Q: Which surface of the target, intraflagellar transport protein 56-like protein, does this antibody Fv cover?

The target sequence: MGQFFYSAKAFDLLEKIDTNPEYWEGKRGACCGLFQMIVAKKEPKEMIHEIFTLLRNSSNPQTEQIIKVMKNWGKENNVIV

The starting Fv: VH: EVQLVESGGGLVQPGGSLRLSCATSGYSLSPLYTHWVRQAPGKGLEWVASIDISSGSTNYNQRFKGRFTISLDKSKRTAYLQMNSLRAEDTAVYYCASGFYSNFNYWGQGTLVTVSS VL: DIQMTQSPSSLSASVGDRVTITCRASQSISRFGLIYLHWYQQKPGKAPKVLISYASYLYSGVPSRFSGSGSGTDFTLTISSLQPEDFATYYCQHYYGGLWTFGQGTKVEIK

A model of the two together, with the target as the first chain:
Amino acid sequence: MGQFFYSAKAFDLLEKIDTNPEYWEGKRGACCGLFQMIVAKKEPKEMIHEIFTLLRNSSNPQTEQIIKVMKNWGKENNVIV
Amino acid sequence: EVQLVESGGGLVQPGGSLRLSCATSGYSLSPLYTHWVRQAPGKGLEWVASIDISSGSTNYNQRFKGRFTISLDKSKRTAYLQMNSLRAEDTAVYYCASGFYSNFNYWGQGTLVTVSS
Amino acid sequence: DIQMTQSPSSLSASVGDRVTITCRASQSISRFGLIYLHWYQQKPGKAPKVLISYASYLYSGVPSRFSGSGSGTDFTLTISSLQPEDFATYYCQHYYGGLWTFGQGTKVEIK
Repeated sequence: MGQFFYSAKAFDLLEKIDTNPEYWEGKRGACCGLFQMIVAKKEPKEMIHEIFTLLRNSSNPQTEQIIKVMKNWGKENNVIV
Repeated sequence: EVQLVESGGGLVQPGGSLRLSCATSGYSLSPLYTHWVRQAPGKGLEWVASIDISSGSTNYNQRFKGRFTISLDKSKRTAYLQMNSLRAEDTAVYYCASGFYSNFNYWGQGTLVTVSS
Repeated sequence: DIQMTQSPSSLSASVGDRVTITCRASQSISRFGLIYLHWYQQKPGKAPKVLISYASYLYSGVPSRFSGSGSGTDFTLTISSLQPEDFATYYCQHYYGGLWTFGQGTKVEIK
């Protein structure tokens, strides 16, 4: 479990406490970084479910489009998400 | 594989306008952003504008706001850069790029814009 | 806005040399261990390609002789043993708040 996962969790906690857009931006960035590591096979593909959980803790309208991109990758790579 | 192909570059007079196109092929929604990045001859890279593919939200380098407009046609998988009031200093290779968030994962080969009398 | 300054602007080196390029941010860019700082290689007449993401993460397919480090304001790209294919221009790039910013570039030339 790399630095991206722990960064994402830190921003997730901050976002729950305060509506500062920087915390959503940090969480999105950390989640996208973790996804890039999954694609590069530097993190287990099962970590994609942790990404979905963290993103869905936000009510941000971008959440489902980001998840759709990741699900489309999973479908192309025979990863059940 | 993601492939980006720029078009629409050419010679234009100062004060003129030009619209660049960036056609994306391959996986339809792999990246979350499409960007324009330019490079004047012998100079470094300069970010111009970005569009979030999902929301349509745009971001601009303030140096170009008001003169350049990025847009997206999702049905054609094509992004555009509308450039108005062009000046000699806008002469550059214009790259289309795409990425998942903060970096530029995929790049086209660029299209040359020359602004000269 | 955050400015990114690279040094040196250019350098000459021989095959086998260790090369270090620095990128300095005008203010700290670390956020709870997350650093939006990326490195690119560009060869003449070609589009750039990503080498290092998030300060230190080697992109897929990039040789292990490339490494990145740094935090706060100071970041370094290192090539441990320069190869003929490494003669290129290198850029750092930062992202914050909907703004993407490049350093001015560092050209690495054959001595």

A: It covers a mostly helical face, with hydrophobic patches around Phe4, Phe11 and Val69 and polar sites at Glu25, Arg28 and Gln36. Target residues have no prefix, H: and L: mark the binder's heavy and light chains, and numbering is sequential along each chain. All structures and binding effects here come from computation, not measurement.

Q: L:Leu34 rests against Phe4, Phe11 and Ala30, while L:Tyr96 grazes Glu22. Should L:Leu34 to Gly with L:Tyr96 to Leu go into affinity maturation?

A: No; the pair is predicted to undermine binding severely. No reliable pose emerges, though glycine would presumably leave a hydrophobic gap.

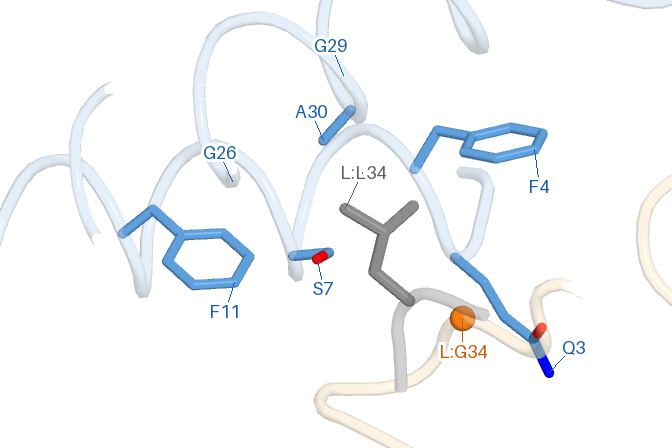
L:Leu34 to Gly near Phe4, Phe11 and Ala30, with old side chain gray, new orange and target blue. Dashes in these pictures mark polar contacts in a single prediction; only those that persist from model to model count as bonds in the text.

Q: Consider H:Asn103 to Gly, L:Tyr57 to Gly and L:Tyr59 to Lys. The asparagine hydrogen-bonds to Gln36, L:Tyr57 touches Phe4 and Met37, and L:Tyr59 has no lasting contact. Does the binder become less sticky?

A: Yes, it is predicted to be much less sticky. The pose is uncertain, but deleting two contacting side chains is a plausible cause.

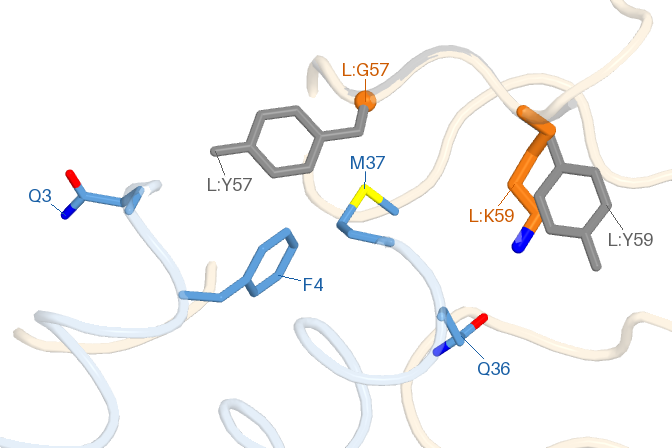
L:Tyr57 to Gly and L:Tyr59 to Lys, overlaid on the parent pose near Phe4 and Met37.

Q: Do H:Ser54 to Ile, L:Phe32 to Leu and L:Tyr57 to Phe help or hurt? The serine touches Gln65, the phenylalanine Phe11 and Leu14, and the tyrosine Phe4 and Met37.

A: They help in the model, and this mutant becomes the parent sequence. H:Ile54 spans Gln62, Gln65 and Ile66. That added packing may outweigh the light chain's losses: L:Leu32 misses Leu14, L:Phe57 misses Phe4, and L:Tyr95 drops its hydrogen bond to Glu25.

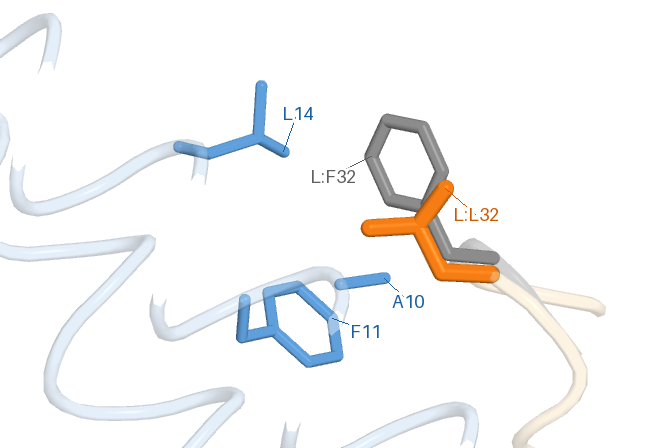
L:Phe32 to Leu beside Ala10, Phe11 and Leu14.

Q: H:Ser30 touches Val69, while H:Tyr101 hydrogen-bonds to Glu25 and lies across Arg28, Gly29 and Cys32. Does H:Ser30 to Gly with H:Tyr101 to Arg weaken binding?

A: Yes, predicted binding falls sharply. The glycine loses Val69. The arginine forms a salt bridge with Glu25, but giving up the ring's packing and placing positive charge near Arg28 probably cost more.

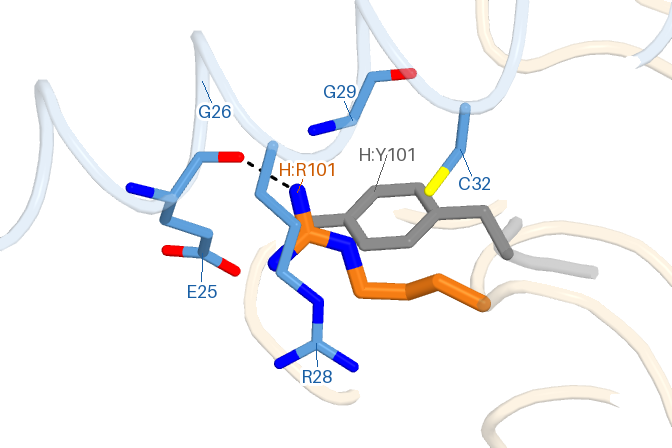
H:Tyr101 to Arg among Glu25, Arg28 and Cys32.

Q: How does H:Ser30 to Gly fare alongside L:Leu32 to Phe? The serine meets Val69; the leucine touches Phe11 and bonds to Ser7 through its backbone.

A: It is predicted to fare better, and both substitutions join the parent sequence. The restored ring covers Ser7, Ala10, Phe11 and Leu14, apparently filling this patch more fully. H:Gly30 has no stable contact, but H:Tyr27 gains Glu76 and H:Val2 gains Trp73. Since glycine is tolerated here, arginine was likely the previous mutant's problem.

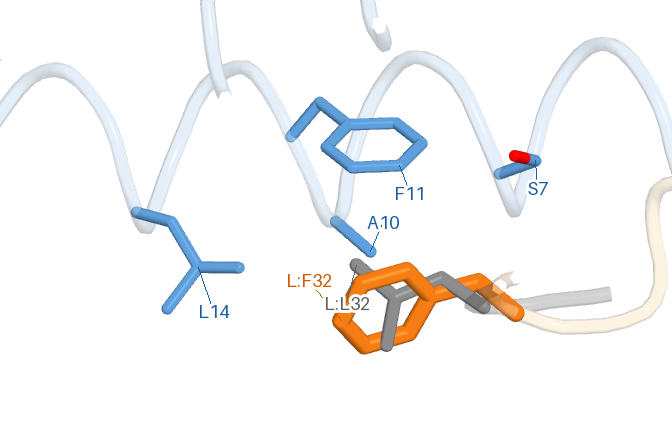
L:Leu32 to Phe beside Ser7, Ala10, Phe11 and Leu14.

Q: H:Leu29 has no firm contact, and L:Leu34 sits on Phe4 and Ala30. Where does H:Leu29 to Ala with L:Leu34 to Gln land relative to the parent sequence?

A: Below it, by prediction. The alanine skims Phe35 and Trp73. Glutamine hydrogen-bonds to Ser7 and the Gly26 backbone but leaves Phe4, and those bonds may not repay stripping water from its amide.

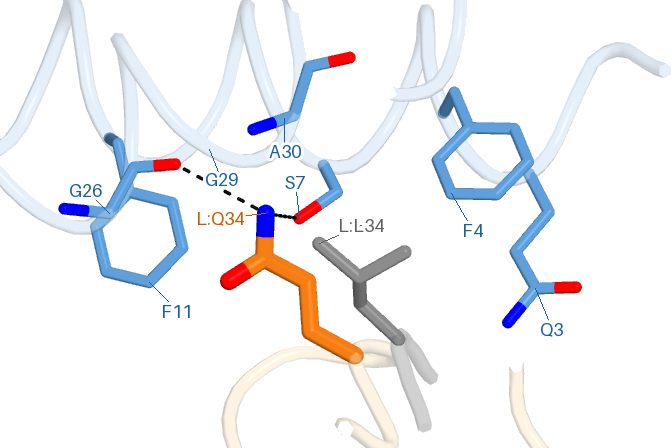
L:Leu34 to Gln near Phe4, Ser7 and Gly26.

Q: Should H:Leu29 to Ala and L:Leu34 to Gln advance if joined by H:Gly99 to Ser, at a position with no regular target contact?

A: No; they are expected to undermine binding badly. Glutamine again loses Phe4, and alanine meets Trp73. The serine, the only difference from the previous mutant, makes no lasting contact, so its apparent cost is unexplained.

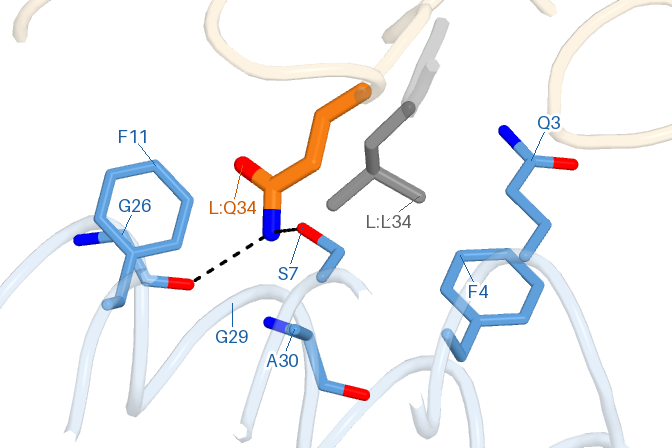
L:Leu34 to Gln near Ser7, Phe11 and Ala30.

Q: H:Asn105 hydrogen-bonds to Gln36, L:Phe32 covers the Phe11 patch, and L:Gly33 brushes Gln3. With H:Asn105 to Tyr, L:Phe32 to Tyr and L:Gly33 to Gln, is the binder less sticky?

A: Yes, far less in the model. H:Tyr105 loses the hydrogen bond, L:Tyr32 loses Ala10, and L:Gln33 makes only glancing contact. Either loss could matter, even though L:Tyr59 picks up a bond to Gln36.

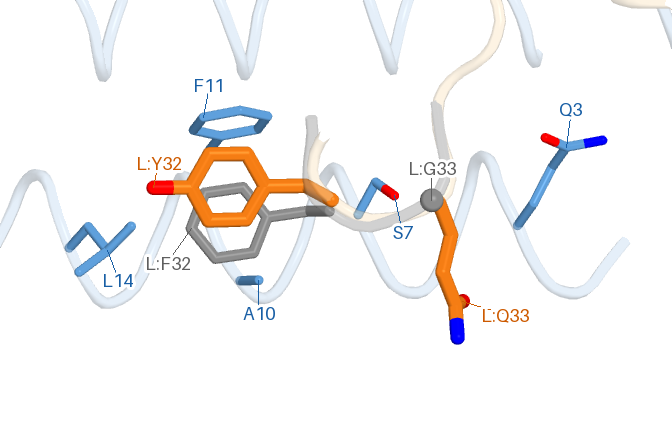
L:Phe32 to Tyr and L:Gly33 to Gln near Gln3, Ser7 and Phe11.

Q: Do H:Leu29 to Phe, H:Tyr106 to Arg and L:Arg31 to Leu help or hurt? The leucine lacks a partner, the tyrosine touches Trp73, and the arginine touches Phe11.

A: They hurt predicted binding greatly. H:Phe29 reaches Asn72, H:Arg106 keeps Trp73 and adds a salt bridge to Glu76, and L:Leu31 keeps Phe11. H:Tyr27 loses its backbone bond to Glu76, but the contacts hardly explain so large a drop.

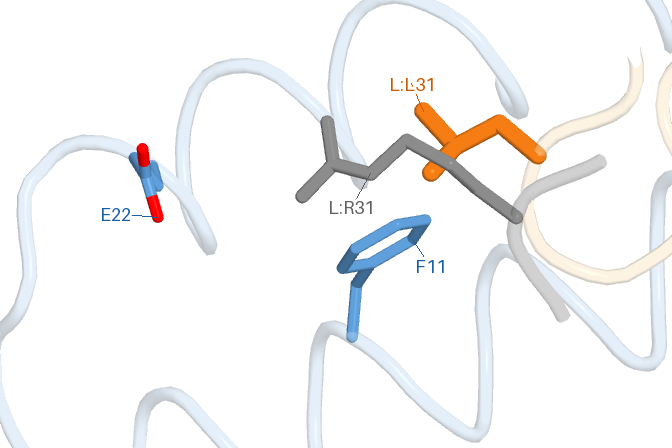
L:Arg31 to Leu beside Phe11 and Glu22.

Q: H:Tyr33 grazes Arg28, H:Asn103 bonds to Gln36, and H:Tyr106 leans on Trp73. Do H:Tyr33 to Arg, H:Asn103 to Ser and H:Tyr106 to Trp weaken binding?

A: Yes, the computed loss is large. The tryptophan retains Trp73, but the other two disengage. Serine may be too short to reach Gln36, and Arg28 may repel the arginine.

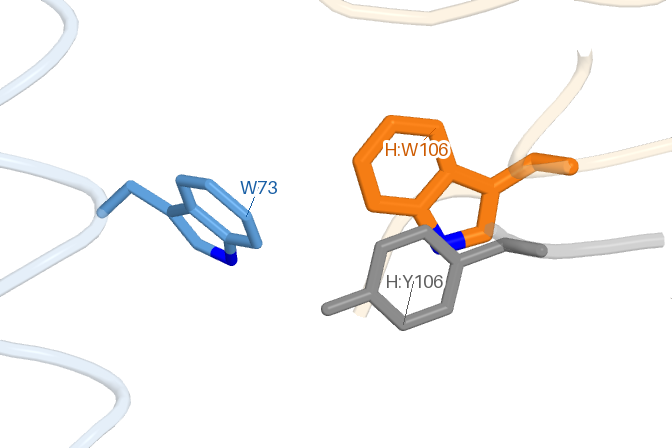
H:Tyr106 to Trp beside Trp73.

Q: How does L:Leu34 to His with L:Tyr36 to His fare? The leucine contacts Phe4 and Ala30; the tyrosine skims Gly26, Gly29 and Ala30.

A: Much worse than the parent sequence, according to the prediction. L:His34 trades Phe4 for a hydrogen bond to Ser7, and L:His36 slips out of contact. Polar rings seem a poor match for this nonpolar patch.

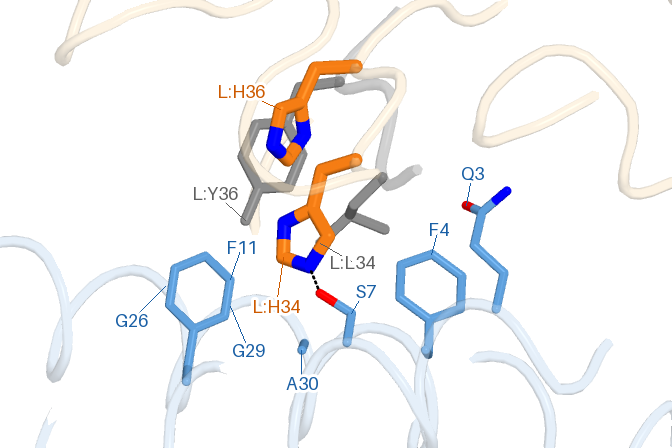
L:Leu34 to His and L:Tyr36 to His near Phe4, Ser7 and Ala30.

Q: H:Thr34 has no settled target contact, and L:Phe57 now touches Phe4 and Met37. Where does H:Thr34 to Met with L:Phe57 to Tyr land?

A: Above the parent sequence in the model, so it takes over that role. The restored tyrosine keeps both contacts and adds Gln3, whose polar side chain may suit a hydroxyl nearby. The methionine doesn't engage the target, though it could contribute indirectly.

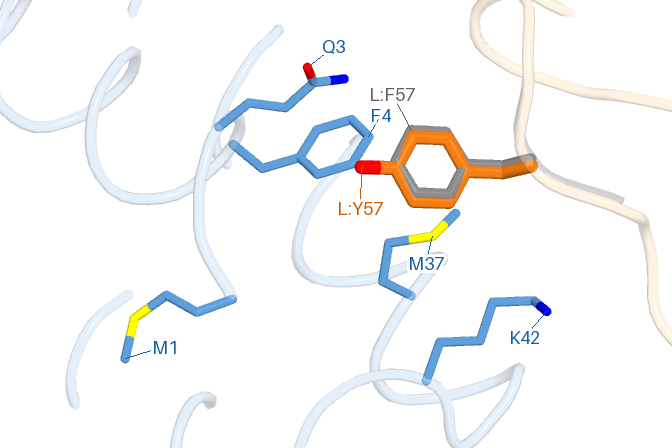
L:Phe57 to Tyr beside Gln3, Phe4 and Met37.

Q: L:Leu34 now touches Phe4, Ser7 and Ala30, while H:Ile53 has no consistent partner. Should H:Ile53 to Leu with L:Leu34 to Gln go forward?

A: No; the pair is predicted to undermine binding. H:Leu53 adds no contact, glutamine loses Phe4, and nearby L:Phe32 loses Ser7 and Ala10, suggesting a less snug loop.

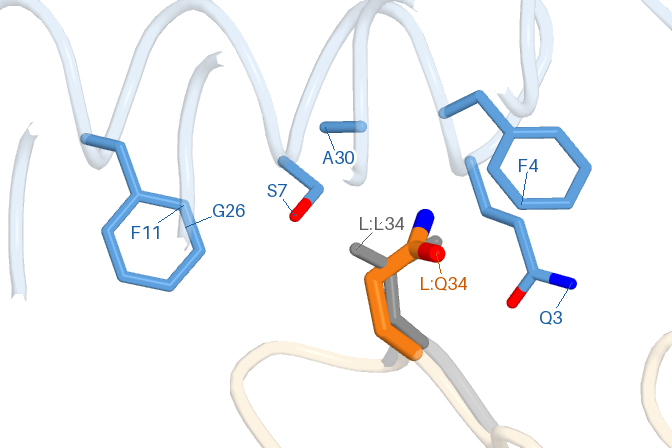
L:Leu34 to Gln near Phe4, Ser7 and Ala30.

Q: Is the binder less sticky with L:Leu34 to Gln, at that same Phe4 patch, plus L:Ile35 to Thr, which replaces a noncontacting neighbour?

A: Yes, it is expected to be far less sticky. Glutamine keeps only Ala30, threonine gains nothing, and H:Asn105 loses its bond to Gln36. Reduced packing probably contributes.

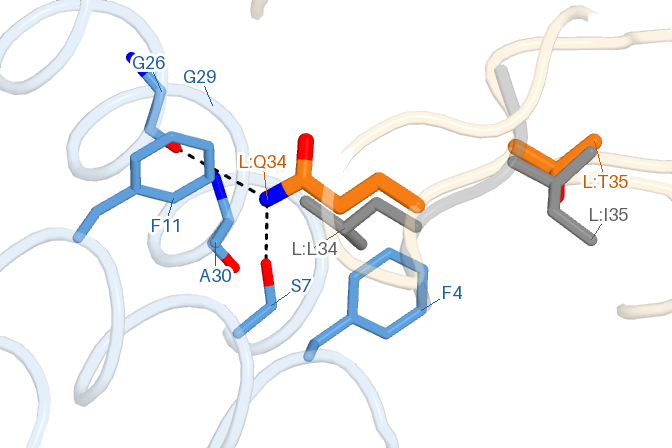
L:Leu34 to Gln and L:Ile35 to Thr near Phe4 and Ala30.

Q: On this parent sequence, where H:Leu29 brushes Val69 and L:Leu34 covers Phe4, Ser7 and Ala30, does H:Leu29 to Ala with L:Leu34 to Gln help or hurt?

A: It hurts modelled binding severely. Alanine settles against Phe35 and Trp73, and glutamine bonds to Ser7 and Gly26. However, Phe4 is lost and L:Arg31 and L:Phe32 both shed contacts, which likely outweighs those gains.

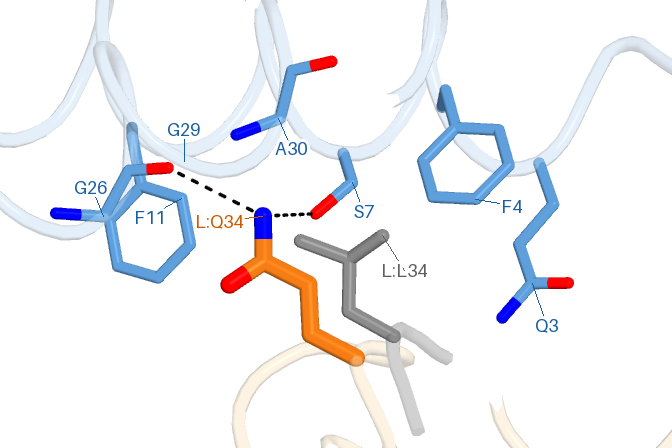
L:Leu34 to Gln among Phe4, Ser7, Gly26 and Ala30.

Q: Do H:Asn103 to Phe, L:Leu34 to Gln and L:Ile35 to Thr weaken binding? The asparagine bonds to Gln36, the leucine covers the Phe4 patch, and the isoleucine has no partner.

A: Yes, the predicted weakening is large. Phenylalanine lies against Gln36, but its ring cannot replace the hydrogen bond. Glutamine again exchanges Phe4 for polar bonds, and threonine stays unengaged. Both patches probably lose the chemistry that suits them.

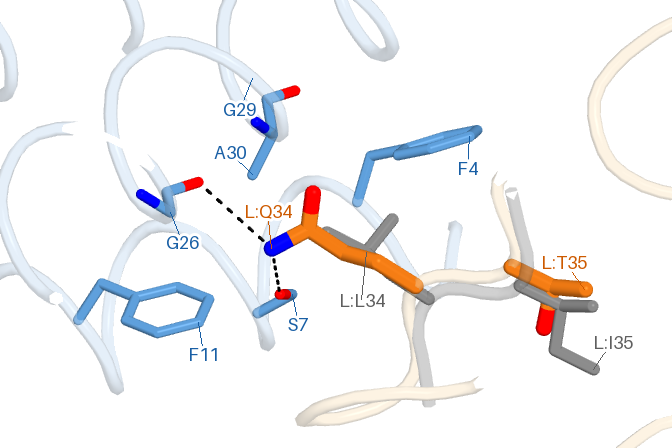
L:Leu34 to Gln and L:Ile35 to Thr near Phe4, Ser7 and Gly26.

Q: Which design is best overall?

A: The parent sequence carrying H:Ser30 to Gly, H:Thr34 to Met and H:Ser54 to Ile, with its light chain back to the original. It is predicted to bind far better than the starting Fv, with moderate confidence in the interface.

Its sequence: VH: EVQLVESGGGLVQPGGSLRLSCATSGYSLGPLYMHWVRQAPGKGLEWVASIDIISGSTNYNQRFKGRFTISLDKSKRTAYLQMNSLRAEDTAVYYCASGFYSNFNYWGQGTLVTVSS VL: DIQMTQSPSSLSASVGDRVTITCRASQSISRFGLIYLHWYQQKPGKAPKVLISYASYLYSGVPSRFSGSGSGTDFTLTISSLQPEDFATYYCQHYYGGLWTFGQGTKVEIK

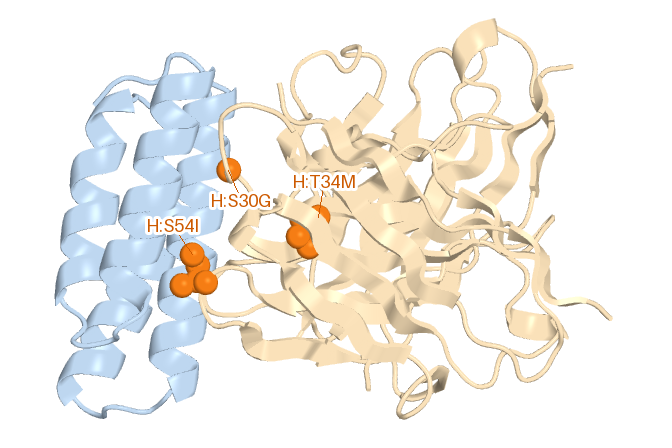
The whole complex, with target pale blue, binder pale orange and side chains that differ from the start as orange spheres.

Q: What does this target want from a binder?

A: The predictions favor hydrophobic leucine at L:34 against Phe4 and Ala30, phenylalanine at L:32 over Phe11 and Leu14, and tyrosines at L:54 and L:57 by Phe4 and Met37. On the heavy chain, they favor isoleucine at H:54 against Ile66, tyrosine at H:101 for both packing and bonding to Glu25, and asparagines at H:103 and H:105 for Gln36. H:Asp52 pairs with Arg28, while H:Leu32 and H:Phe100 add hydrophobic cover, though these three and L:Tyr54 are never varied.

The predictions disfavor glycine or polar residues at L:34, positive charge near Arg28, and giving up the asparagine bonds to Gln36. Because the substitutions come in groups, individual preferences remain inferences, but mutants that trade hydrophobic packing for new side-chain hydrogen bonds or salt bridges repeatedly come out worse in the models.